Target, a cupin from Pseudomonadota: MSNTKDWAFSHDLATAAKWTPGLREIFEYRDLGIKDGTKGDYVAHLIRHNGKKTKDEVQQWHVHDCTFQLVYVLNGWATFEYAGQGQKTIRKGDCINQIPGIAHREIACSEDFEVFEIVAPANFKTRIVDAPQQQQAAE

Starting design, an 82-residue minibinder: SDEEKRKKFIEFFNNDKSAKELRKQYKGYNFELIWERLDPKDKEKLIKVIEDIIKASKKGDYKKPKKEIEEIFEKPKSGEFI

This is the structural model for those sequences.
Amino acid sequence: MSNTKDWAFSHDLATAAKWTPGLREIFEYRDLGIKDGTKGDYVAHLIRHNGKKTKDEVQQWHVHDCTFQLVYVLNGWATFEYAGQGQKTIRKGDCINQIPGIAHREIACSEDFEVFEIVAPANFKTRIVDAPQQQQAAE
Amino acid sequence: SDEEKRKKFIEFFNNDKSAKELRKQYKGYNFELIWERLDPKDKEKLIKVIEDIIKASKKGDYKKPKKEIEEIFEKPKSGEFI
Repeated sequence: MSNTKDWAFSHDLATAAKWTPGLREIFEYRDLGIKDGTKGDYVAHLIRHNGKKTKDEVQQWHVHDCTFQLVYVLNGWATFEYAGQGQKTIRKGDCINQIPGIAHREIACSEDFEVFEIVAPANFKTRIVDAPQQQQAAE
Repeated sequence: SDEEKRKKFIEFFNNDKSAKELRKQYKGYNFELIWERLDPKDKEKLIKVIEDIIKASKKGDYKKPKKEIEEIFEKPKSGEFI
């Protein structure tokens, strides 16, 4: 945990938003200045579909090594699959407490899907994992 | 050089037959951006792993160091992915 006396106030203006490509080709990110302002204790960004069409894309099962992750839907919809919870379709106005270490994957999203996301710490690791149900059959 | 290594990386993931399952696993990823964001040590390690996979494939070996590639791609570089 950084010293909050070293944190910086910021006011990120929507009219000056800069969107940058993400590691998935269909998504772009708007940084909100929280990573720098909190010395990496938190990150906050908007994530949106950039309108490119992709076919047959289903995310691999993965986990995040984080202590907190909030996802709030600003536009459109997405369907995720969560270990122990099944498929969840989230829509504008919905909020997910994506608890630390829960295995999940994105099944599909609308071409106008957009979320606000907060994660702690900002440099969290993402790890690909096996599908949870496939390992139950080993007996 | 970095440019030669980048071309080898891109060619492997786009075209090499030994990368078929990795290409399926990472479908939709921006490989140019991945390369841009890797530090030099990770670039070197990744190239060595790719070369080992290609060499093993030519000998008919089916063992793939899939885990090493996953570790490189999973490093916490910007906290991306929902």

The site is a strand-lined pocket holding target H62, H64, H104, I47 and F80, flanked by the target's P21–E25 loop and its N123–I128 stretch. The binder starts with its C-terminal tail in this pocket, I82 at the tip. Binder G28 and N30 form backbone hydrogen bonds with target E25 and L23, binder L33 and R37 lie against the same loop, and binder Q25 and Y26 rest on target I128. None of these binders has been made or assayed, so every structure and outcome is a computed prediction.

Step 1. Q25->N + I82->M is expected to leave binding about as it is. The shorter N25 only grazes target Q60 and I128. In the pocket, M82 keeps target I47, trades target F80 for F27, and loses the backbone hydrogen bond to target H64. New contacts elsewhere, with target R24 and K35, may offset the losses. Neither edit is kept.

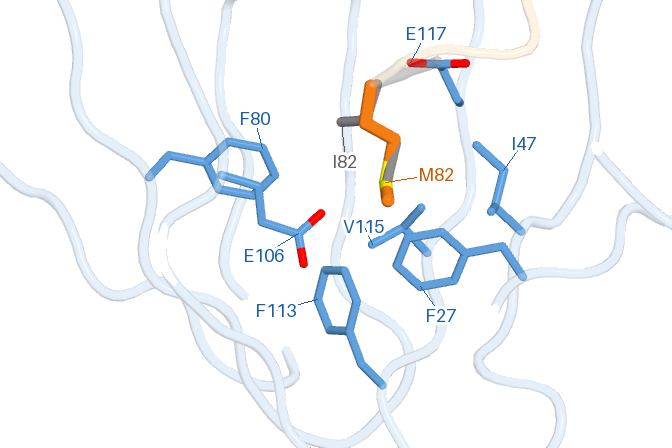
Binder I82->M, with the old side chain in gray, the new one in orange, and target residues including F27, I47 and F80 in blue. Throughout, dashed lines are the polar contacts of just the one model drawn; a bond that most other predictions lack is treated as absent in the text.

Step 2. The K77->F variant's affinity for the target is estimated to be far higher than that of the starting design. K77, in the tail loop, has no lasting contact, whereas F77 lies against target L23. Covering that leucine with a nonpolar ring plausibly steadies the tail: binder S78 and G79 gain hydrogen bonds to the backbone of target N123 and F124. Binder L33 and E74 give up some packing. This becomes the best design so far.

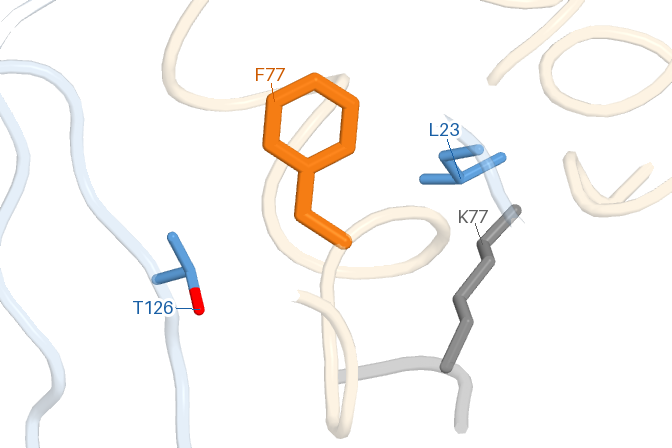
Binder K77->F beside target L23 and T126, with the old binder laid onto the new pose.

Step 3. Bottom line on F77->M + F81->E: predicted binding essentially unaffected. M77 still covers target L23, suggesting that another nonpolar side chain can do this job. E81 keeps the backbone hydrogen bond to target Y29 but loses the ring's packing against target L23, R24 and T126. That packing may be worth little, though the paired edits could mask each other. Neither is kept.

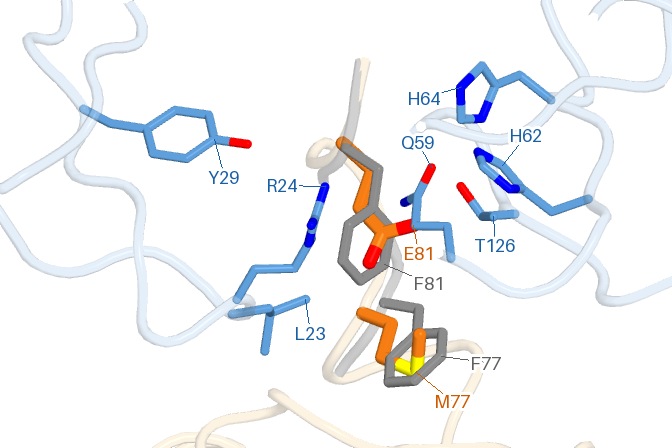
Binder F77->M + F81->E among target residues including L23, R24, Y29 and T126.

Step 4. N30->Q is expected to weaken binding sharply. Binder N30, in a loop, pairs its backbone with that of target L23 and also nestles against it. With glutamine, the binder has no reliable placement on the target, so there are no new contacts to read. The amide is retained, which hints that the extra length is the problem. N30 stays.

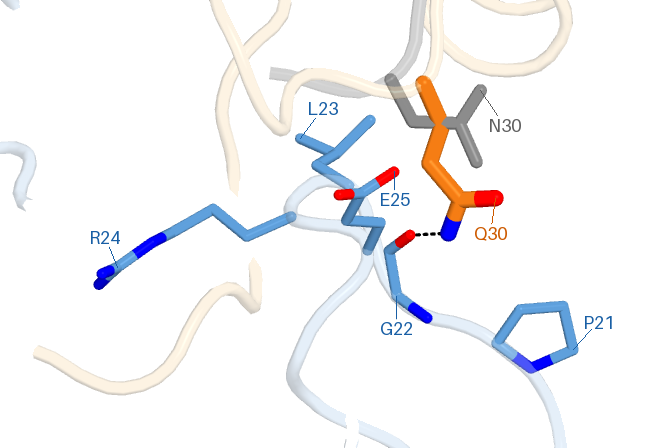
Binder N30->Q and the target loop from P21 to E25.

Step 5. The R37->A variant's affinity is estimated to be far lower than that of the best design so far. R37 reaches from binder helix 3 to target L23, and the alanine variant finds no convincing binding position. A methyl group probably cannot span the distance that arginine's long side chain covers. The edit is dropped.

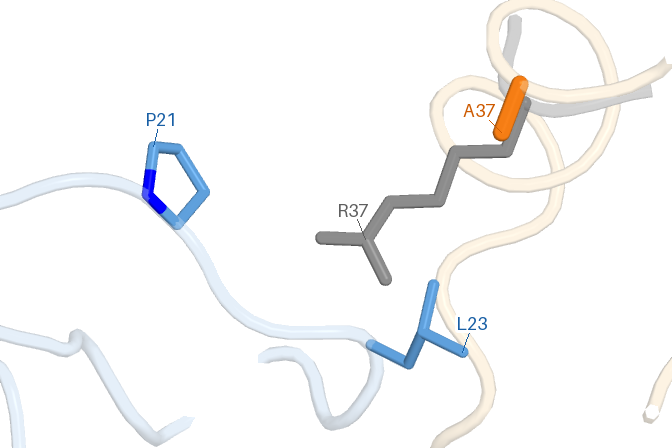
Binder R37->A near target P21 and L23, with the variant laid onto the earlier design's pose.

Step 6. Bottom line on E80->K: much poorer predicted binding. In the tail, E80 hydrogen-bonds to target Y29, to the backbone of target L23 and, through its own backbone, to target T126. K80 retains only packing against target Y29, and binder L33 and R37 also lose touch with target L23. Lysine's side chain cannot accept hydrogen bonds as a carboxylate does, a likely reason for the loss. E80 stays.

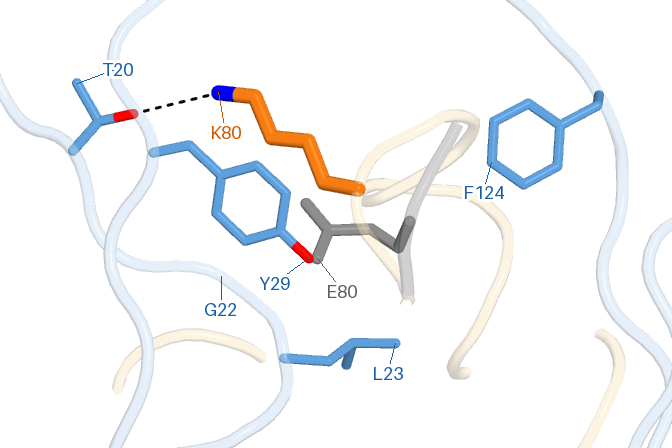
Binder E80->K with target residues including G22, L23 and Y29.

Step 7. K24->R + L33->F is expected to weaken binding. In helix 2, binder R24 gains a backbone hydrogen bond to target Q60, which lysine only brushed. In helix 3, F33 meets target G22 and L23 just as leucine did, but binder R37 comes off target L23, and binder Q25 off target Q60. The larger ring may crowd its neighbor, although neither edit is tested alone. Both are dropped.

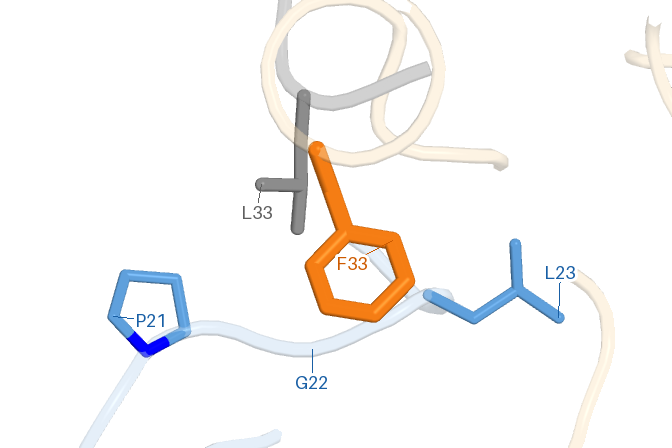
Binder L33->F against target P21, G22 and L23.

Step 8. The R37->V variant's estimated affinity is far below that of the best design so far. As with alanine, replacing the arginine that lies on target L23 leaves no trustworthy model of the complex. Valine is nonpolar but short, so reach, charge or both seem to matter here. R37 stays.

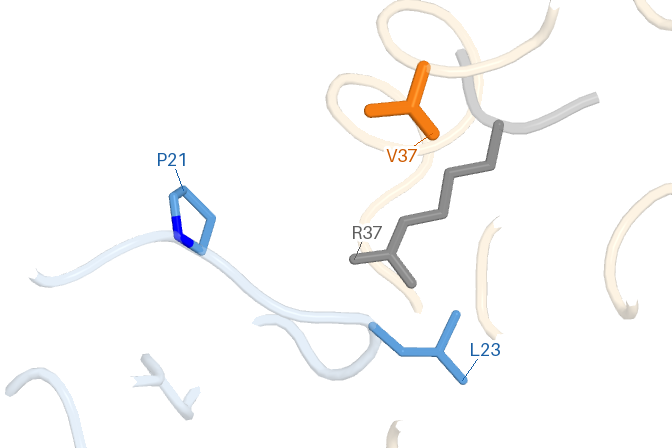
Binder R37->V with target P21 and L23.

Step 9. Bottom line on G28->F + E80->F: much poorer binding is predicted. The variant cannot be placed with confidence. Binder G28 pairs its backbone with target E25, perhaps in a shape that suits glycine, and a phenyl ring cannot replace the side-chain hydrogen bonds of E80 to target L23 and Y29. Either edit could be responsible, and neither is kept.

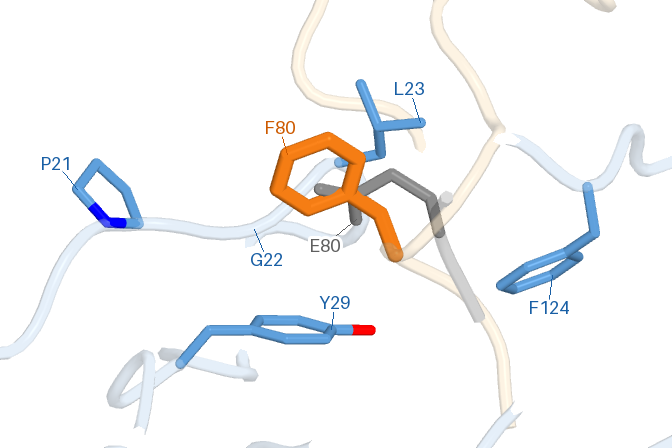
Binder E80->F with target residues including L23, Y29 and F124.

Step 10. K27->H is expected to weaken binding. Both side chains touch target E57 from the loop after binder helix 2, but histidine is mostly uncharged and may forfeit lysine's attraction to that acid. Elsewhere, binder E80 loses its hydrogen bond to target Y29, and binder Y29 leaves target R24. K27 stays.

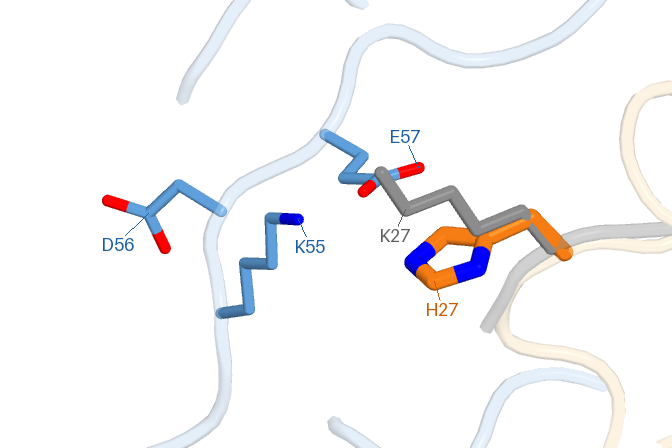
Binder K27->H beside target K55, D56 and E57.

Step 11. The Q25->L + F81->E variant's affinity is estimated to be close to that of the best design so far. L25 sits against target Q60 and I128 as glutamine did. E81 gives up target L23 and R24, keeps target Y29 and T126, and adds a hydrogen bond to target Q59 and contact with target H64. Again the ring at binder position 81 looks dispensable. Neither edit is carried forward.

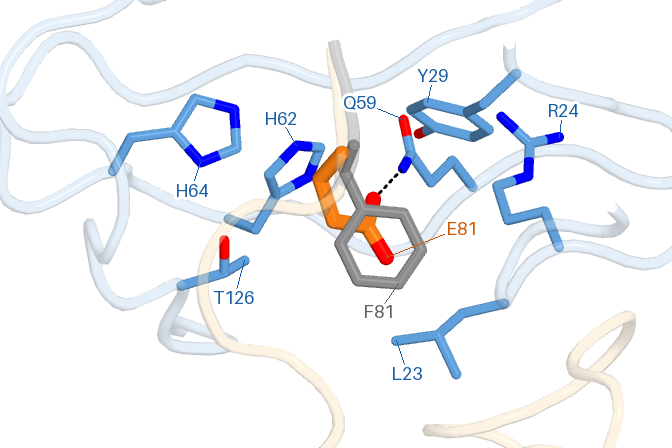
Binder F81->E among target residues including Y29, Q59, H64 and T126.

Step 12. Bottom line on F81->G: improved predicted binding. Glycine gives up the packing against target L23, R24 and T126, keeping only the backbone hydrogen bond to target Y29. Next door, binder I82 gains contact with target F27 and loses its hydrogen bond to target H64. A small, flexible residue may let the tip of the tail settle better in the pocket. The best design so far now carries K77->F + F81->G.

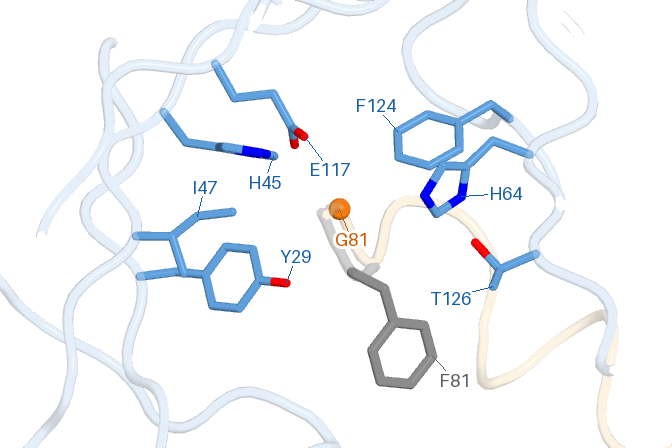
Binder F81->G with target residues including Y29, H64 and T126.

Step 13. N30->D + G81->E is expected to weaken binding. D30 preserves the backbone pairing with target L23. E81 adds contact with target R24 and T126 and a hydrogen bond to target Q59, while binder I82 regains target H64 but loses target F27 and E117. The cost could come from the shifted tip or from the new charge at binder position 30. Both edits are dropped.

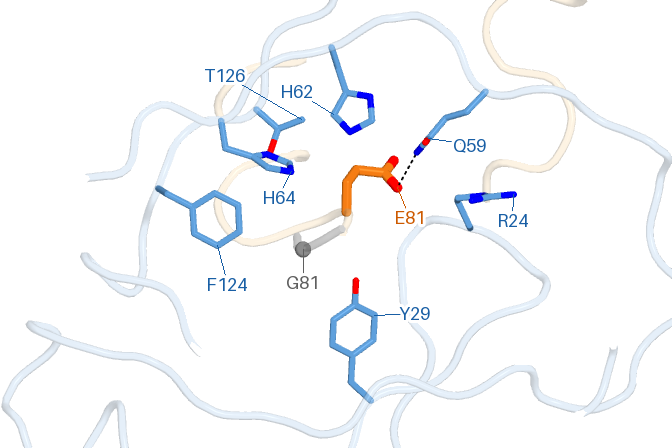
Binder G81->E with target residues including R24, Y29, Q59 and T126.

Step 14. The K27->Y + G81->Y variant's affinity is estimated to be far lower than that of the best design so far. Y27 still touches target E57, without the positive charge. Y81 wedges among target L23, R24, Q59, H62, H64 and T126, yet binder L33 and R37 lose target L23. Bulk in the tail may win local contacts at the expense of the wider fit, though the lost lysine could also contribute. Neither edit is kept.

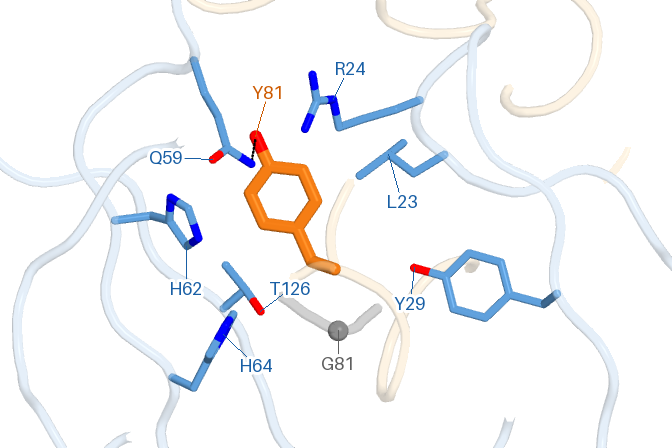
Binder G81->Y among target residues including L23, R24, Q59, H62 and H64.

Step 15. Bottom line on Y26->F + S78->N: improved binding is predicted. In helix 2, F26 only skims target Q60 and I128, where tyrosine rested on the isoleucine. In the tail, N78 trades serine's hydrogen bonds to the backbone of target N123 and F124 for packing against target F124 and K125. Binder F77 picks up target G22, and binder I82 reaches target F113. A better-seated tail may outweigh the packing lost elsewhere, but the credit cannot be divided between the edits. Both join the best design so far.

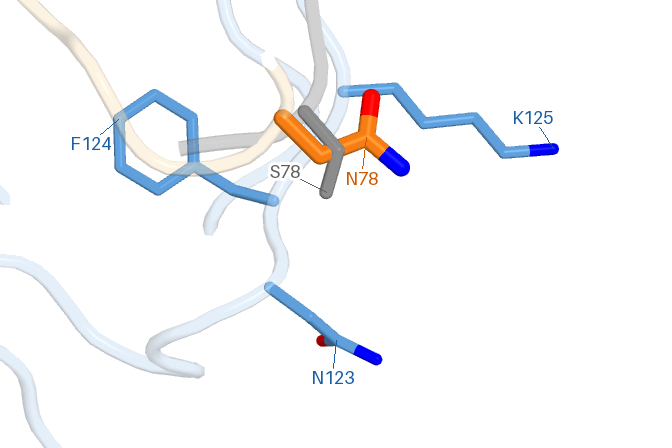
Binder S78->N beside target N123, F124 and K125.

Step 16. Q25->L is expected to weaken binding. The backbone hydrogen bond to target Q60 survives, so the local contacts do not explain the result. Farther off, binder N78 loses target F124, and binder I82 swaps target F113 for F27. The same edit appeared harmless in step 11, but there it had a partner edit and a different background. Q25 stays.

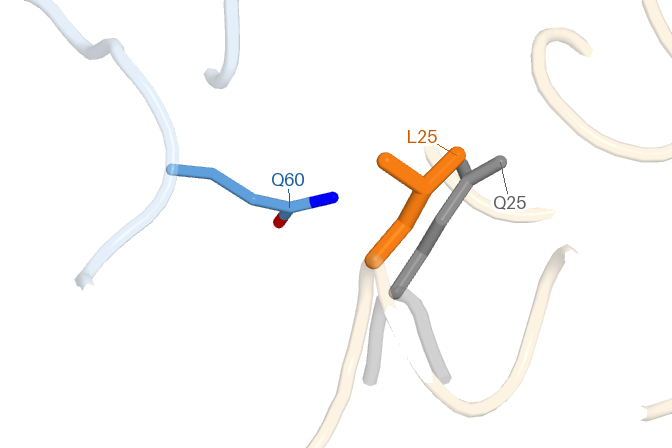
Binder Q25->L beside target Q60.

Step 17. The K27->P variant's estimated affinity is far below that of the best design so far. K27 now only brushes target D56 and E57, and proline is similarly loose against target E57 and V58. Contacts around target L23 rearrange, and binder F77 and N78 lose target G22 and F124, respectively. Proline removes a charge and restricts the backbone just before binder G28, and either change may matter. The edit is dropped.

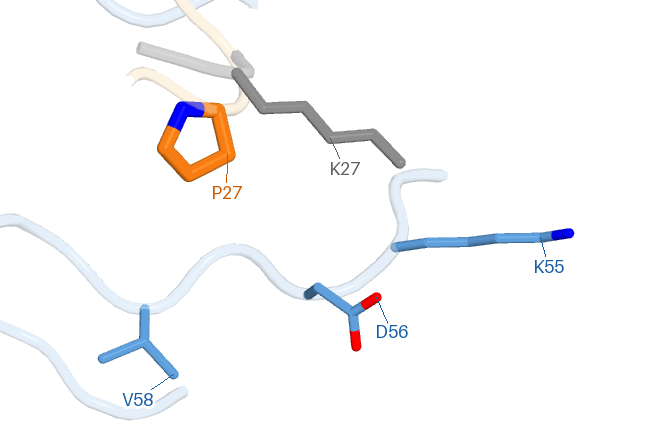
Binder K27->P near target K55, D56 and V58.

Step 18. Bottom line on N30->D: much poorer predicted binding. D30 keeps both the backbone pairing with target L23 and the contact with target E25, and elsewhere binder N78 slips off target F124. These small changes hardly account for so large a drop. Repulsion between the new carboxylate and target E25 is a plausible cause, consistent with the direction of step 13. N30 stays.

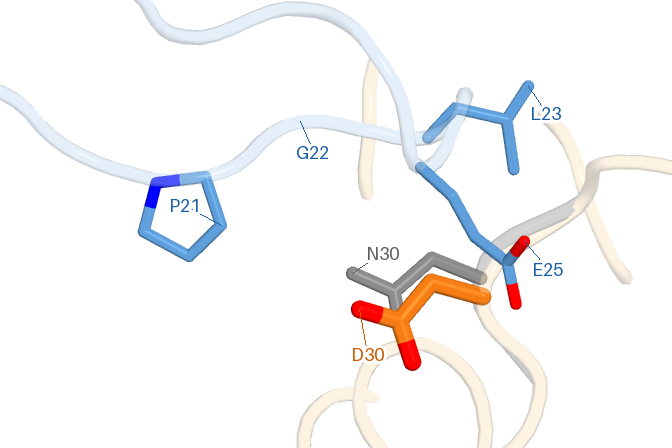
Binder N30->D with target P21, G22, L23 and E25.

Step 19. K27->P + N30->D is expected to weaken binding sharply. P27 settles against target E57, while D30 holds its backbone bond to target L23 but leaves target E25. In the tail, N78 loses target F124 and I82 loses target F113. Each edit is costly alone, and neither rescues the other. Both are dropped.

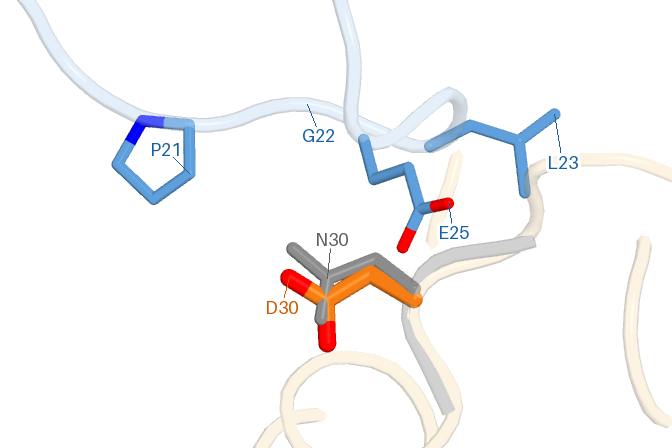
Binder N30->D alongside target P21, G22, L23 and E25.

The best design overall is that of step 15, carrying Y26->F + K77->F + S78->N + F81->G: SDEEKRKKFIEFFNNDKSAKELRKQFKGYNFELIWERLDPKDKEKLIKVIEDIIKASKKGDYKKPKKEIEEIFEKPFNGEGI

It is predicted to bind far better than the starting design, and its interface is modelled with confidence.

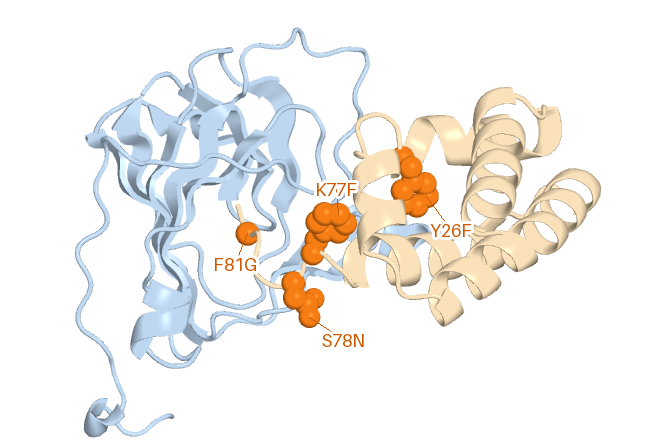
The whole final complex, with the target in pale blue, the binder in pale orange, and side chains that differ from the start as orange spheres.

The predictions favor a binder that surrounds target L23 and threads its tail into the histidine-lined pocket. In the tail, they favor a sizeable nonpolar side chain at position 77, with phenylalanine giving the largest gain, and glutamate at 80 to hydrogen-bond with target L23 and Y29. Glycine fares best at 81, although larger residues make more contact there. Binder G79 pairs its backbone with target F124, and I82 sets a nonpolar side chain against target I47, F80, F113 and V115 while its backbone bonds to target H62, H104 and E117. Binder F26 and N78 are supported only as a pair.

Outside the tail, the predictions favor keeping binder Q25, lysine at 27 near the acidic target D56 and E57, and the backbone pairing of G28 and N30 with the target's P21–E25 loop. They also favor leaving L33 in place and keeping the long arginine at 37, although R37 has no steady target contact in the final model. The changes to avoid are a short side chain at 37, a longer or acidic one at 30, proline or histidine at 27, a reversed charge at 80 and, probably, aromatic bulk at 81.